A tryptophan set among alanines and glutamates marks a largely helical site on the target, an OmpH family outer membrane protein from Bacteroidota. The binder is a 117-residue nanobody, numbered sequentially along its chain rather than by an antibody scheme. All structures and effects on binding described here are a model's predictions, plausible but unmeasured.

Target sequence: MQRTLATLTFCAAALFATAQSREIKVVDTDAMRVSATKHTELVHKTVTLDADQRAKVQEVYMNYERQLDGLNQRFEIGGLSKEEREAEMAPQWASLERMVDEQLATILNPEQLGKWQEARR

Starting nanobody: QVQLVESGGGLVQAGGSLRLSCAASGITINLAFMAWYRQDPGKQRALVARIMRLGNTDYDDSVKGRFTISRDNAKNTVHLQMNSLKPEDTAVYYCNAYDAYSEKYYWGQGTQVTVSS

Predicted structure:
């Protein structure tokens, strides 16, 4: 009985194996770069980044865009309905956003971080 | 305690525009994922547009280039600008919020959009 249930779960994993021809690949796109630049410009306008900080912030948002794309592709392959996808994905989207907050906190100095957090409240 | 109140629906001719508004209370919209869904009779609700806390947006393919989701954080209100409306856009539109802190979803009561030929 328990092994039959595990077998059904394994059959779902076999559907993911069939999607091997649609392997998840994340490639930087112009849309990602535009989005990352837009985010970086907002941070810069809010706190005035130096050149080193600006490059680091841009990479934080590029990495965010890559991880978001990979996550969304995984759910697309998983065969969930749109409603099921959104229920399952929302906590994971929130986790990616917290990662951005944490990474910015390592790049910005205390005064900059305070200004950024105030603007985002 | 959380309330989402939609407004701005109505009857409009094809090619026209509507601006839907969702006034939120009990939740801070710039800390949540905000979305608009539509429901056709006998069908499940379907995503139309979403805006994430960080500002990234996602649109159903059928509305890309015609609809724009936006937030007014000062008024704690989310909008859906609906341009170049078509008869197939006719539906009840619902405002939706996901609060990652409480891990809860909230729904408005819906507003009817009717697009005549």
């Amino acid at each position: 009985m328990q092994r039959t249930l595990a077998t059904l779960t394994f059959c779902a994993a076999a559907l993911f194996a069939t999607a091997q021809s649609r392997e998840i690949k994340v490639v930087d796109t112009d849309a990602m770069r535009v989005s990352a630049t837009k985010h970086t410009e907002l941070v810069h306008k809010t706190v005035t980044l130096d050149a080193d900080q600006r490059a680091k912030v841009q990479e934080v948002y590029m990495n965010y865009e890559r991880q978001l794309d990979g996550l969304n592709q995984r759910f697309e392959i998983g065969g969930l309905s749109k409603e099921e996808r959104e229920a399952e994905m929302a906590p994971q989207w929130a986790s990616l956003e917290r990662m951005v907050d944490e990474q910015l906190a390592t790049i910005l100095n205390p005064e900059q971080l305070g200004k950024w957090q105030e603007a985002r409240r | 305690q959380v309330q989402l109140v939609e407004s701005g629906g109505g009857l409009v001719q094809a090619g026209g525009s509507l601006r839907l508004s969702c006034a939120a209370s009990g939740i801070t919209i710039n800390l949540a994922f905000m979305a608009w869904y539509r429901q056709d009779p006998g069908k499940q609700r379907a995503l139309v547009a979403r805006i994430m806390r960080l500002g990234n947006t996602d649109y159903d393919d059928s509305v890309k280039g015609r609809f724009t989701i936006s937030r007014d954080n000062a008024k704690n209100t989310v909008h859906l600008q609906m341009n170049s409306l078509k008869p197939e856009d006719t539906a009840v539109y619902y405002c939706n919020a996901y609060d990652a802190y409480s891990e809860k979803y909230y729904w408005g009561q819906g507003t009817q959009v009717t697009v005549s030929s």

Each step is compared with the parent sequence, the best design up to that point. The first puts phenylalanine in place of Tyr105, a CDR3 residue hydrogen-bonded to the backbone of the target's Glu86. Predicted binding is improved, and the swap is kept. The ring now rests against target Ala87 and Ala90, whose methyl groups presumably suit a wholly nonpolar partner.

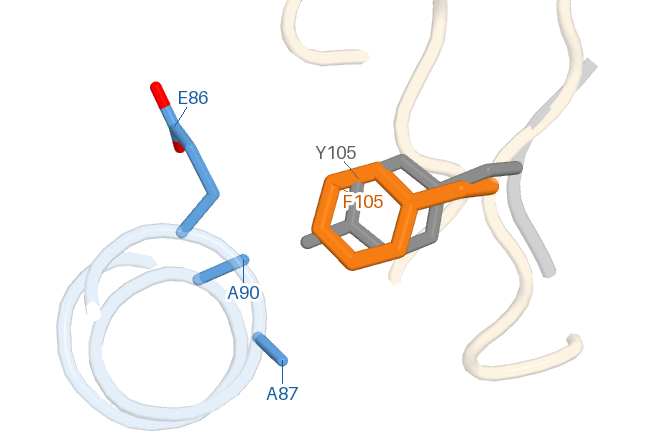
Phenylalanine in place of Tyr105 beside Glu86, Ala87 and Ala90, with the old side chain gray, the new one orange and target residues blue. Each close-up shows one of several predicted models, with close polar atoms joined by dashes; a bond that most other predictions lack is treated as absent in the text.

Next comes histidine in place of Asn56, which hydrogen-bonds from CDR2 to the target's His39 and Glu65. The swap is predicted to be neutral and is not retained. Histidine keeps the bond to Glu65 and lies against target Tyr64 and Leu68, perhaps offsetting the lost bond to His39.

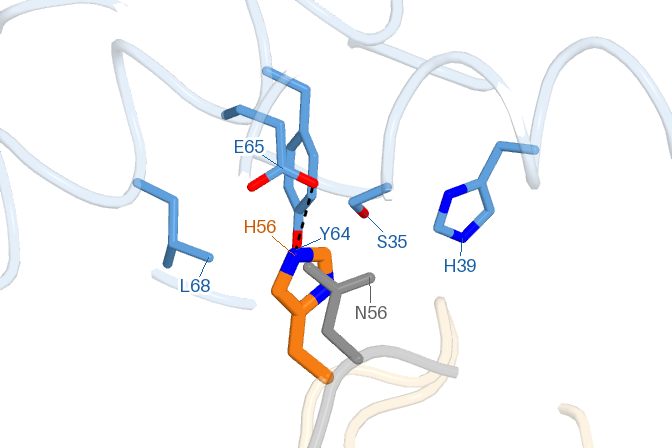
Histidine in place of Asn56, near target His39, Tyr64, Glu65 and Leu68.

The third step places lysine in place of Arg53, a CDR2 residue that forms salt bridges with the target's Glu97 and Asp101, hydrogen-bonds to Glu97 and lies near the like-charged Arg120. This is predicted to impair binding severely. Lysine keeps the Glu97 salt bridge but loses the hydrogen bonds and Asp101, suggesting that this pose relies on arginine's broader charged group.

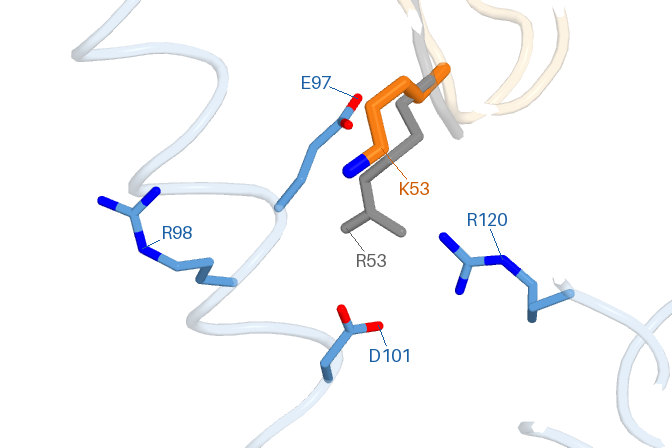
Lysine in place of Arg53, near target Glu97, Asp101 and Arg120.

Aspartate in place of Phe33 removes a CDR1 ring that covers the target's Ala90, Trp93, Ala94 and Glu97. Predicted binding is greatly reduced. Those contacts vanish, and the new carboxylate probably repels Glu97.

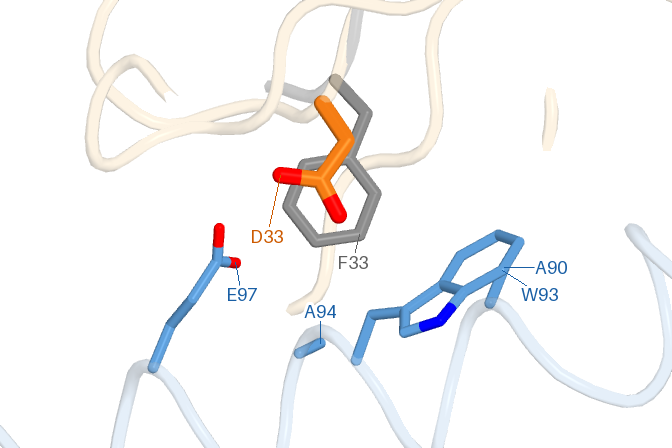
Aspartate in place of Phe33, facing target Ala90, Trp93, Ala94 and Glu97.

The fifth step combines lysine in place of Arg53, lysine in place of Leu54 and isoleucine in place of Phe105. Besides the contacts described for Arg53 and Phe105, it disturbs those of Leu54 with target Tyr64, Glu97 and Val100. The set is predicted to be strongly deleterious. No reliable complex emerges, so blame cannot be divided, although the swap at 53 is already costly alone.

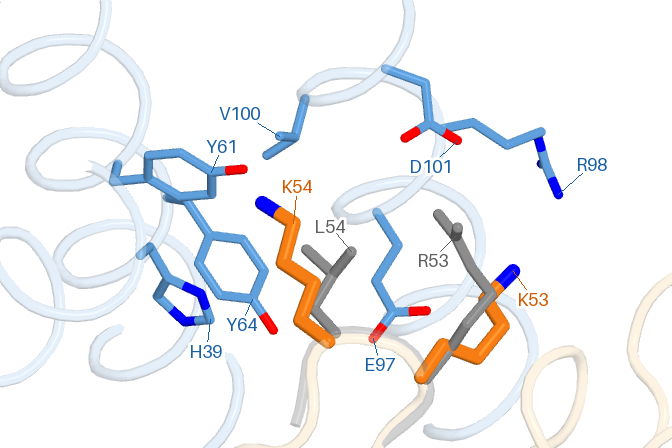
Lysines in place of Arg53 and Leu54, laid onto the earlier pose near target Tyr64, Glu97 and Asp101.

Proline in place of Ala32 alters a CDR1 residue with no steady target contact. The swap is predicted to be beneficial and joins the parent sequence. Proline meets the target's Ala94, and the interface shifts: binder Phe33 trades Ala94 and Glu97 for Glu86, framework Tyr37 and Arg45 engage target Glu83, and Arg53 loses its bond to the Glu97 backbone. A stiffer loop may favor this arrangement.

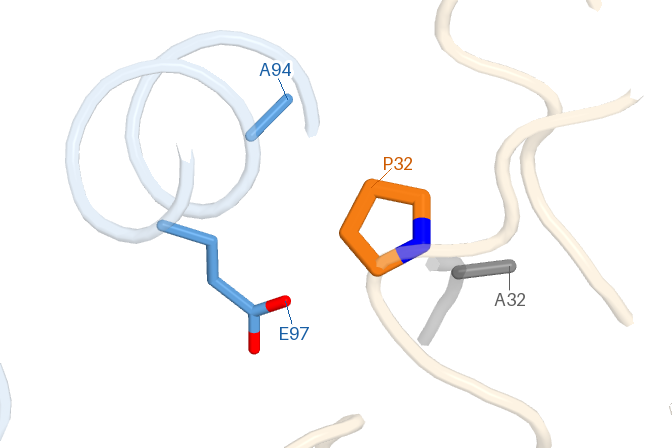
Proline in place of Ala32 near target Ala94 and Glu97, with the old binder laid onto the new pose.

The seventh step brings threonine in place of Ala35, lysine in place of Arg53 and aspartate in place of Tyr101. Ala35 only grazes the target's Glu86, Arg53 pairs with its Glu97, and Tyr101 in CDR3 has no steady partner. Together they are predicted to improve binding, and all three are carried forward. Thr35 hydrogen-bonds to Glu86, Lys53 gives up Glu97 and sits near target Arg120, and the new aspartate makes no lasting contact. The threonine bond is a plausible source of the gain, though it is not tested alone. Lysine may be tolerable now because the shifted pose depends less on position 53.

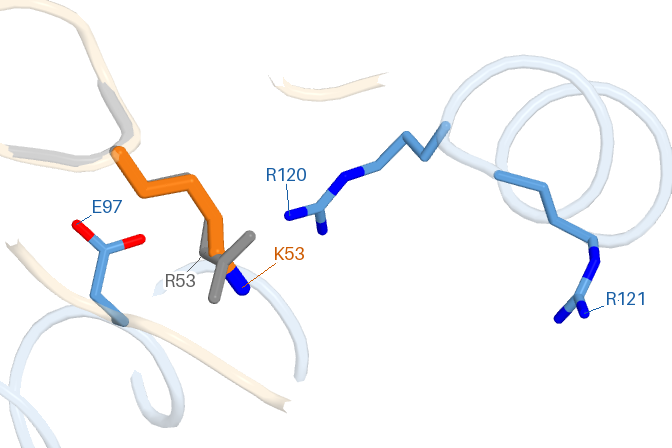
Lysine in place of Arg53, near target Glu97, Arg120 and Arg121.

Glutamate in place of Lys53, tyrosine in place of Leu54 and alanine in place of Phe105 follow together. In the parent sequence Lys53 neighbors target Arg120, Leu54 now nestles against target His39, Tyr61 and Tyr64, and Phe105 covers target Glu86, Ala87 and Ala90. Predicted binding is sharply reduced, and the model cannot place the nanobody with confidence. Crowding at 54, lost surface at 105 or an acid near Glu97 could each contribute.

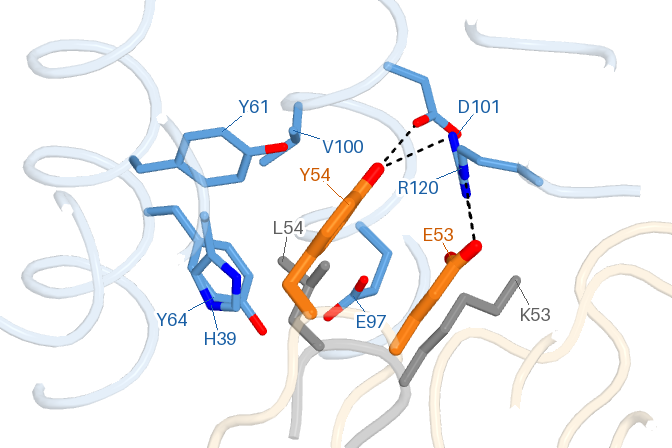
Glutamate in place of Lys53 and tyrosine in place of Leu54, near target His39, Tyr61, Tyr64, Glu97 and Arg120.

The ninth step introduces glutamate in place of Pro32, isoleucine in place of Asn56 and serine in place of Asn96. The old residues respectively touch the target's Ala94, engage its Glu65 and Leu68, and brush its Glu86. The combination is predicted to impair binding severely. With no dependable pose, losing the proline and the Glu65 hydrogen bond are only candidate explanations.

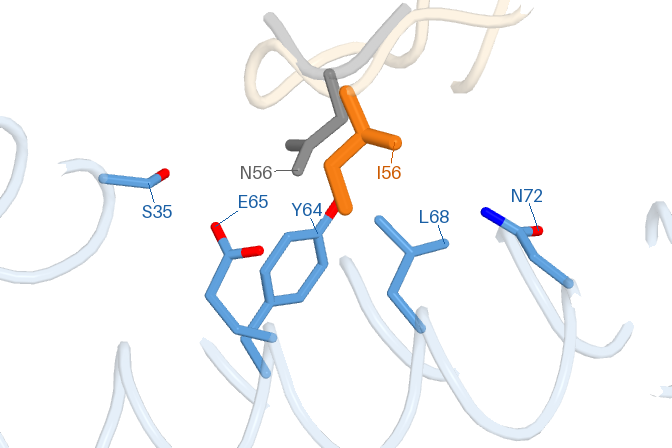
Isoleucine in place of Asn56, laid onto the earlier pose near target Glu65 and Leu68.

Threonine in place of Asn56 changes that same partner of target Glu65 and Leu68 on its own. It is predicted to be deleterious. Threonine still touches Leu68 but forms no bond to Glu65, which asparagine and histidine both do, so it is probably too short to reach.

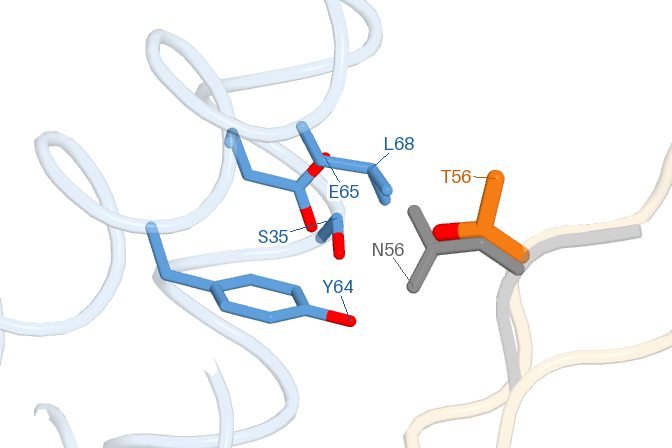
Threonine in place of Asn56, near target Tyr64, Glu65 and Leu68.

With isoleucine in place of Pro32, a branched side chain takes over the position beside the target's Ala94. Predicted binding is greatly reduced. Isoleucine actually touches more, adding target Trp93 and Glu97, while binder Met52 leaves target Leu68. The contacts explain little; proline's compact shape or backbone constraint may be what matters.

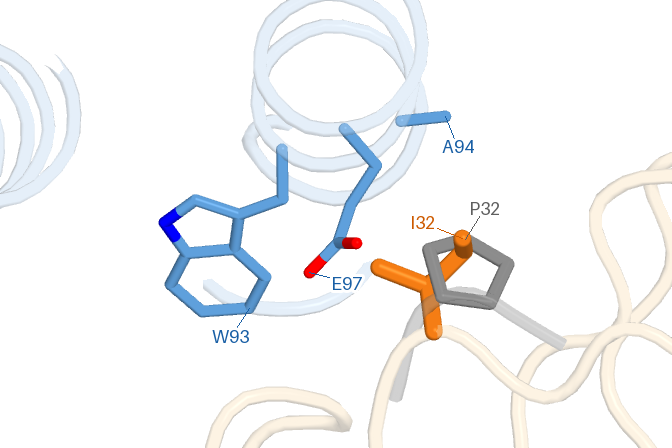
Isoleucine in place of Pro32, near target Trp93, Ala94 and Glu97.

The twelfth step puts leucine in place of Phe33, which now spans the target's Glu86, Ala90 and Trp93. This is predicted to impair binding. Leucine keeps Ala90 and Trp93 but misses Glu86, and binder Tyr37 loses its hydrogen bond to that glutamate. Despite contacts gained elsewhere, a smaller side chain seems to fill the site less well.

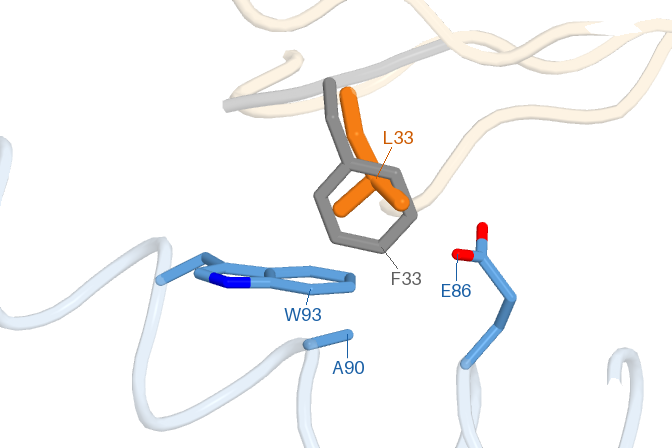
Leucine in place of Phe33, facing target Glu86, Ala90 and Trp93.

Phenylalanine in place of Tyr98 removes the hydroxyl from a CDR3 ring lying on the target's Ala90. Predicted binding is essentially unchanged, and tyrosine stays. The contact persists, so the hydroxyl appears dispensable.

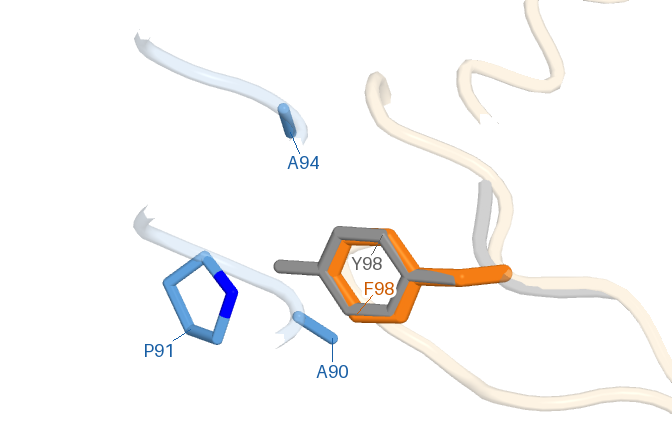
Phenylalanine in place of Tyr98, near target Ala90, Pro91 and Ala94.

CDR2 then receives leucine in place of Met52, asparagine in place of Lys53 and methionine in place of Asn56. Met52 bridges target Leu68 and Trp93, Lys53 lies near target Arg120, and Asn56 bonds to target Glu65. The trio is predicted to be strongly deleterious. Leu52 preserves both contacts and Asn53 bonds to Glu97, but Met56 loses Glu65, and framework Arg45 and Trp107 let go of target Glu83. These losses may outweigh the gains, though no single swap can be blamed.

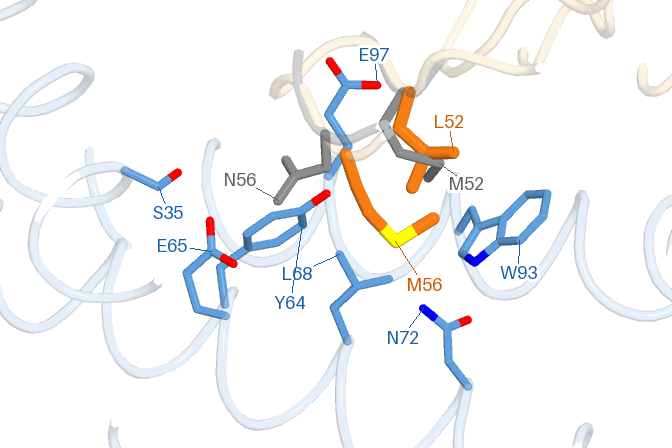
Leucine in place of Met52 and methionine in place of Asn56, near target Glu65, Leu68 and Trp93.

Arginine in place of Lys53 restores the starting residue where lysine's only notable neighbor is the target's Arg120. The reversal is predicted to be neutral, so lysine remains. Arginine regains salt bridges with target Glu97 and Asp101 to no net advantage, suggesting that their value depends on the surrounding interface.

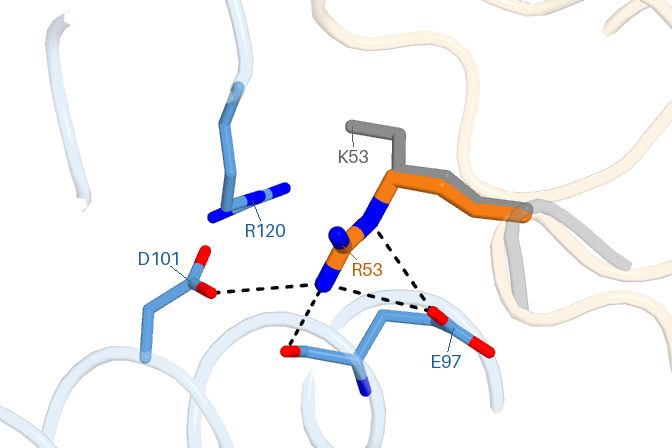
Arginine in place of Lys53, near target Glu97, Asp101 and Arg120.

Glutamine in place of Tyr98 exchanges the ring on the target's Ala90 for an amide. Predicted binding is sharply reduced. Glutamine finds no steady partner, and binder Thr35 loses its hold on target Glu86. Since phenylalanine is tolerated, the ring probably helps seat this face of the nanobody.

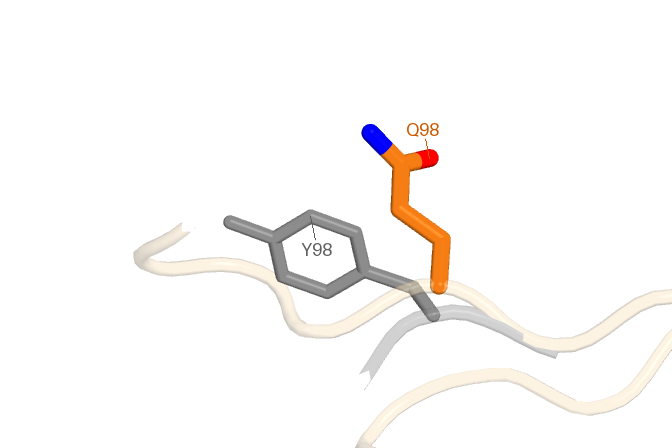
Glutamine in place of Tyr98, with the old binder laid onto the new pose and no target residue close enough to draw.

The seventeenth step combines tyrosine in place of Arg50, leucine in place of Tyr98 and threonine in place of Phe105. Arg50, in CDR2, forms a salt bridge with target Glu86 and leans on Trp93, while both rings touch target Ala90. The swaps are predicted to impair binding severely, and no trustworthy pose results. Removing a charge pair and two rings at once plausibly strips away too much support.

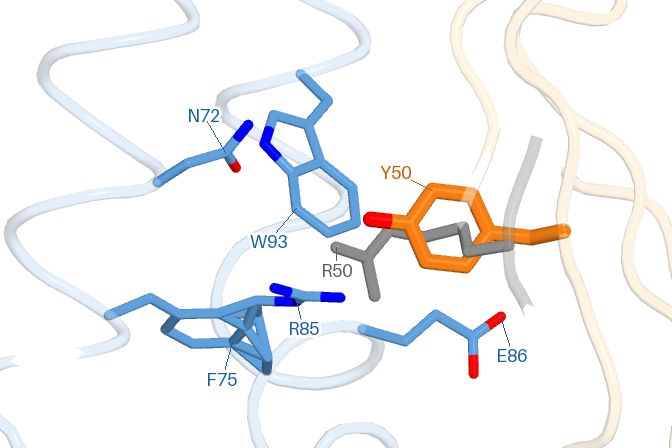
Tyrosine in place of Arg50, near target Phe75, Glu86 and Trp93.

The best design overall is the parent sequence from the seventh step, carrying Pro32, Thr35, Lys53, Asp101 and Phe105. Its predicted binding is much improved over the start, and its interface is modelled with confidence.

Final nanobody: QVQLVESGGGLVQAGGSLRLSCAASGITINLPFMTWYRQDPGKQRALVARIMKLGNTDYDDSVKGRFTISRDNAKNTVHLQMNSLKPEDTAVYYCNAYDADSEKFYWGQGTQVTVSS

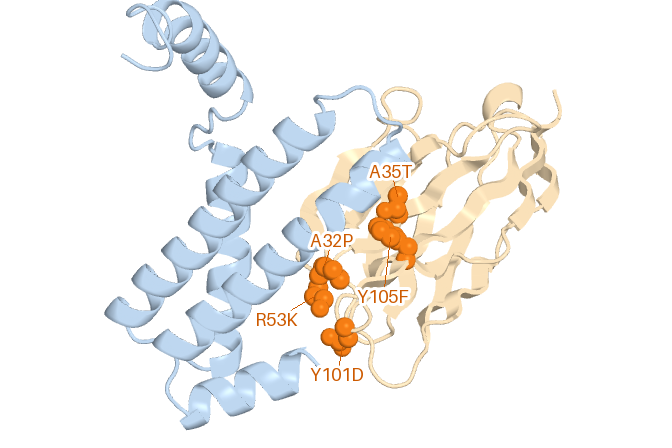
The final complex, with the target pale blue, the binder pale orange and side chains that differ from the start as orange spheres.

For this target, the predictions favor aromatic rings at binder positions 33, 98 and 105 around the target's Ala90, with Phe33 also reaching Trp93, and a proline at 32 against Ala94. In the favored design, target Glu86 is held by hydrogen bonds from Thr35 and Tyr37 and a salt bridge from Arg50, while Arg45 pairs with target Glu83, although none of these is tested alone. In CDR2, Met52 and Leu54 supply nonpolar contacts, position 56 prefers a hydrogen-bond donor that reaches target Glu65, and position 53 accepts lysine only in the later background. The predictions argue against an acid or a smaller side chain at 33, isoleucine at 32, glutamine at 98 and threonine at 56, and against assuming that more contacts mean a better design.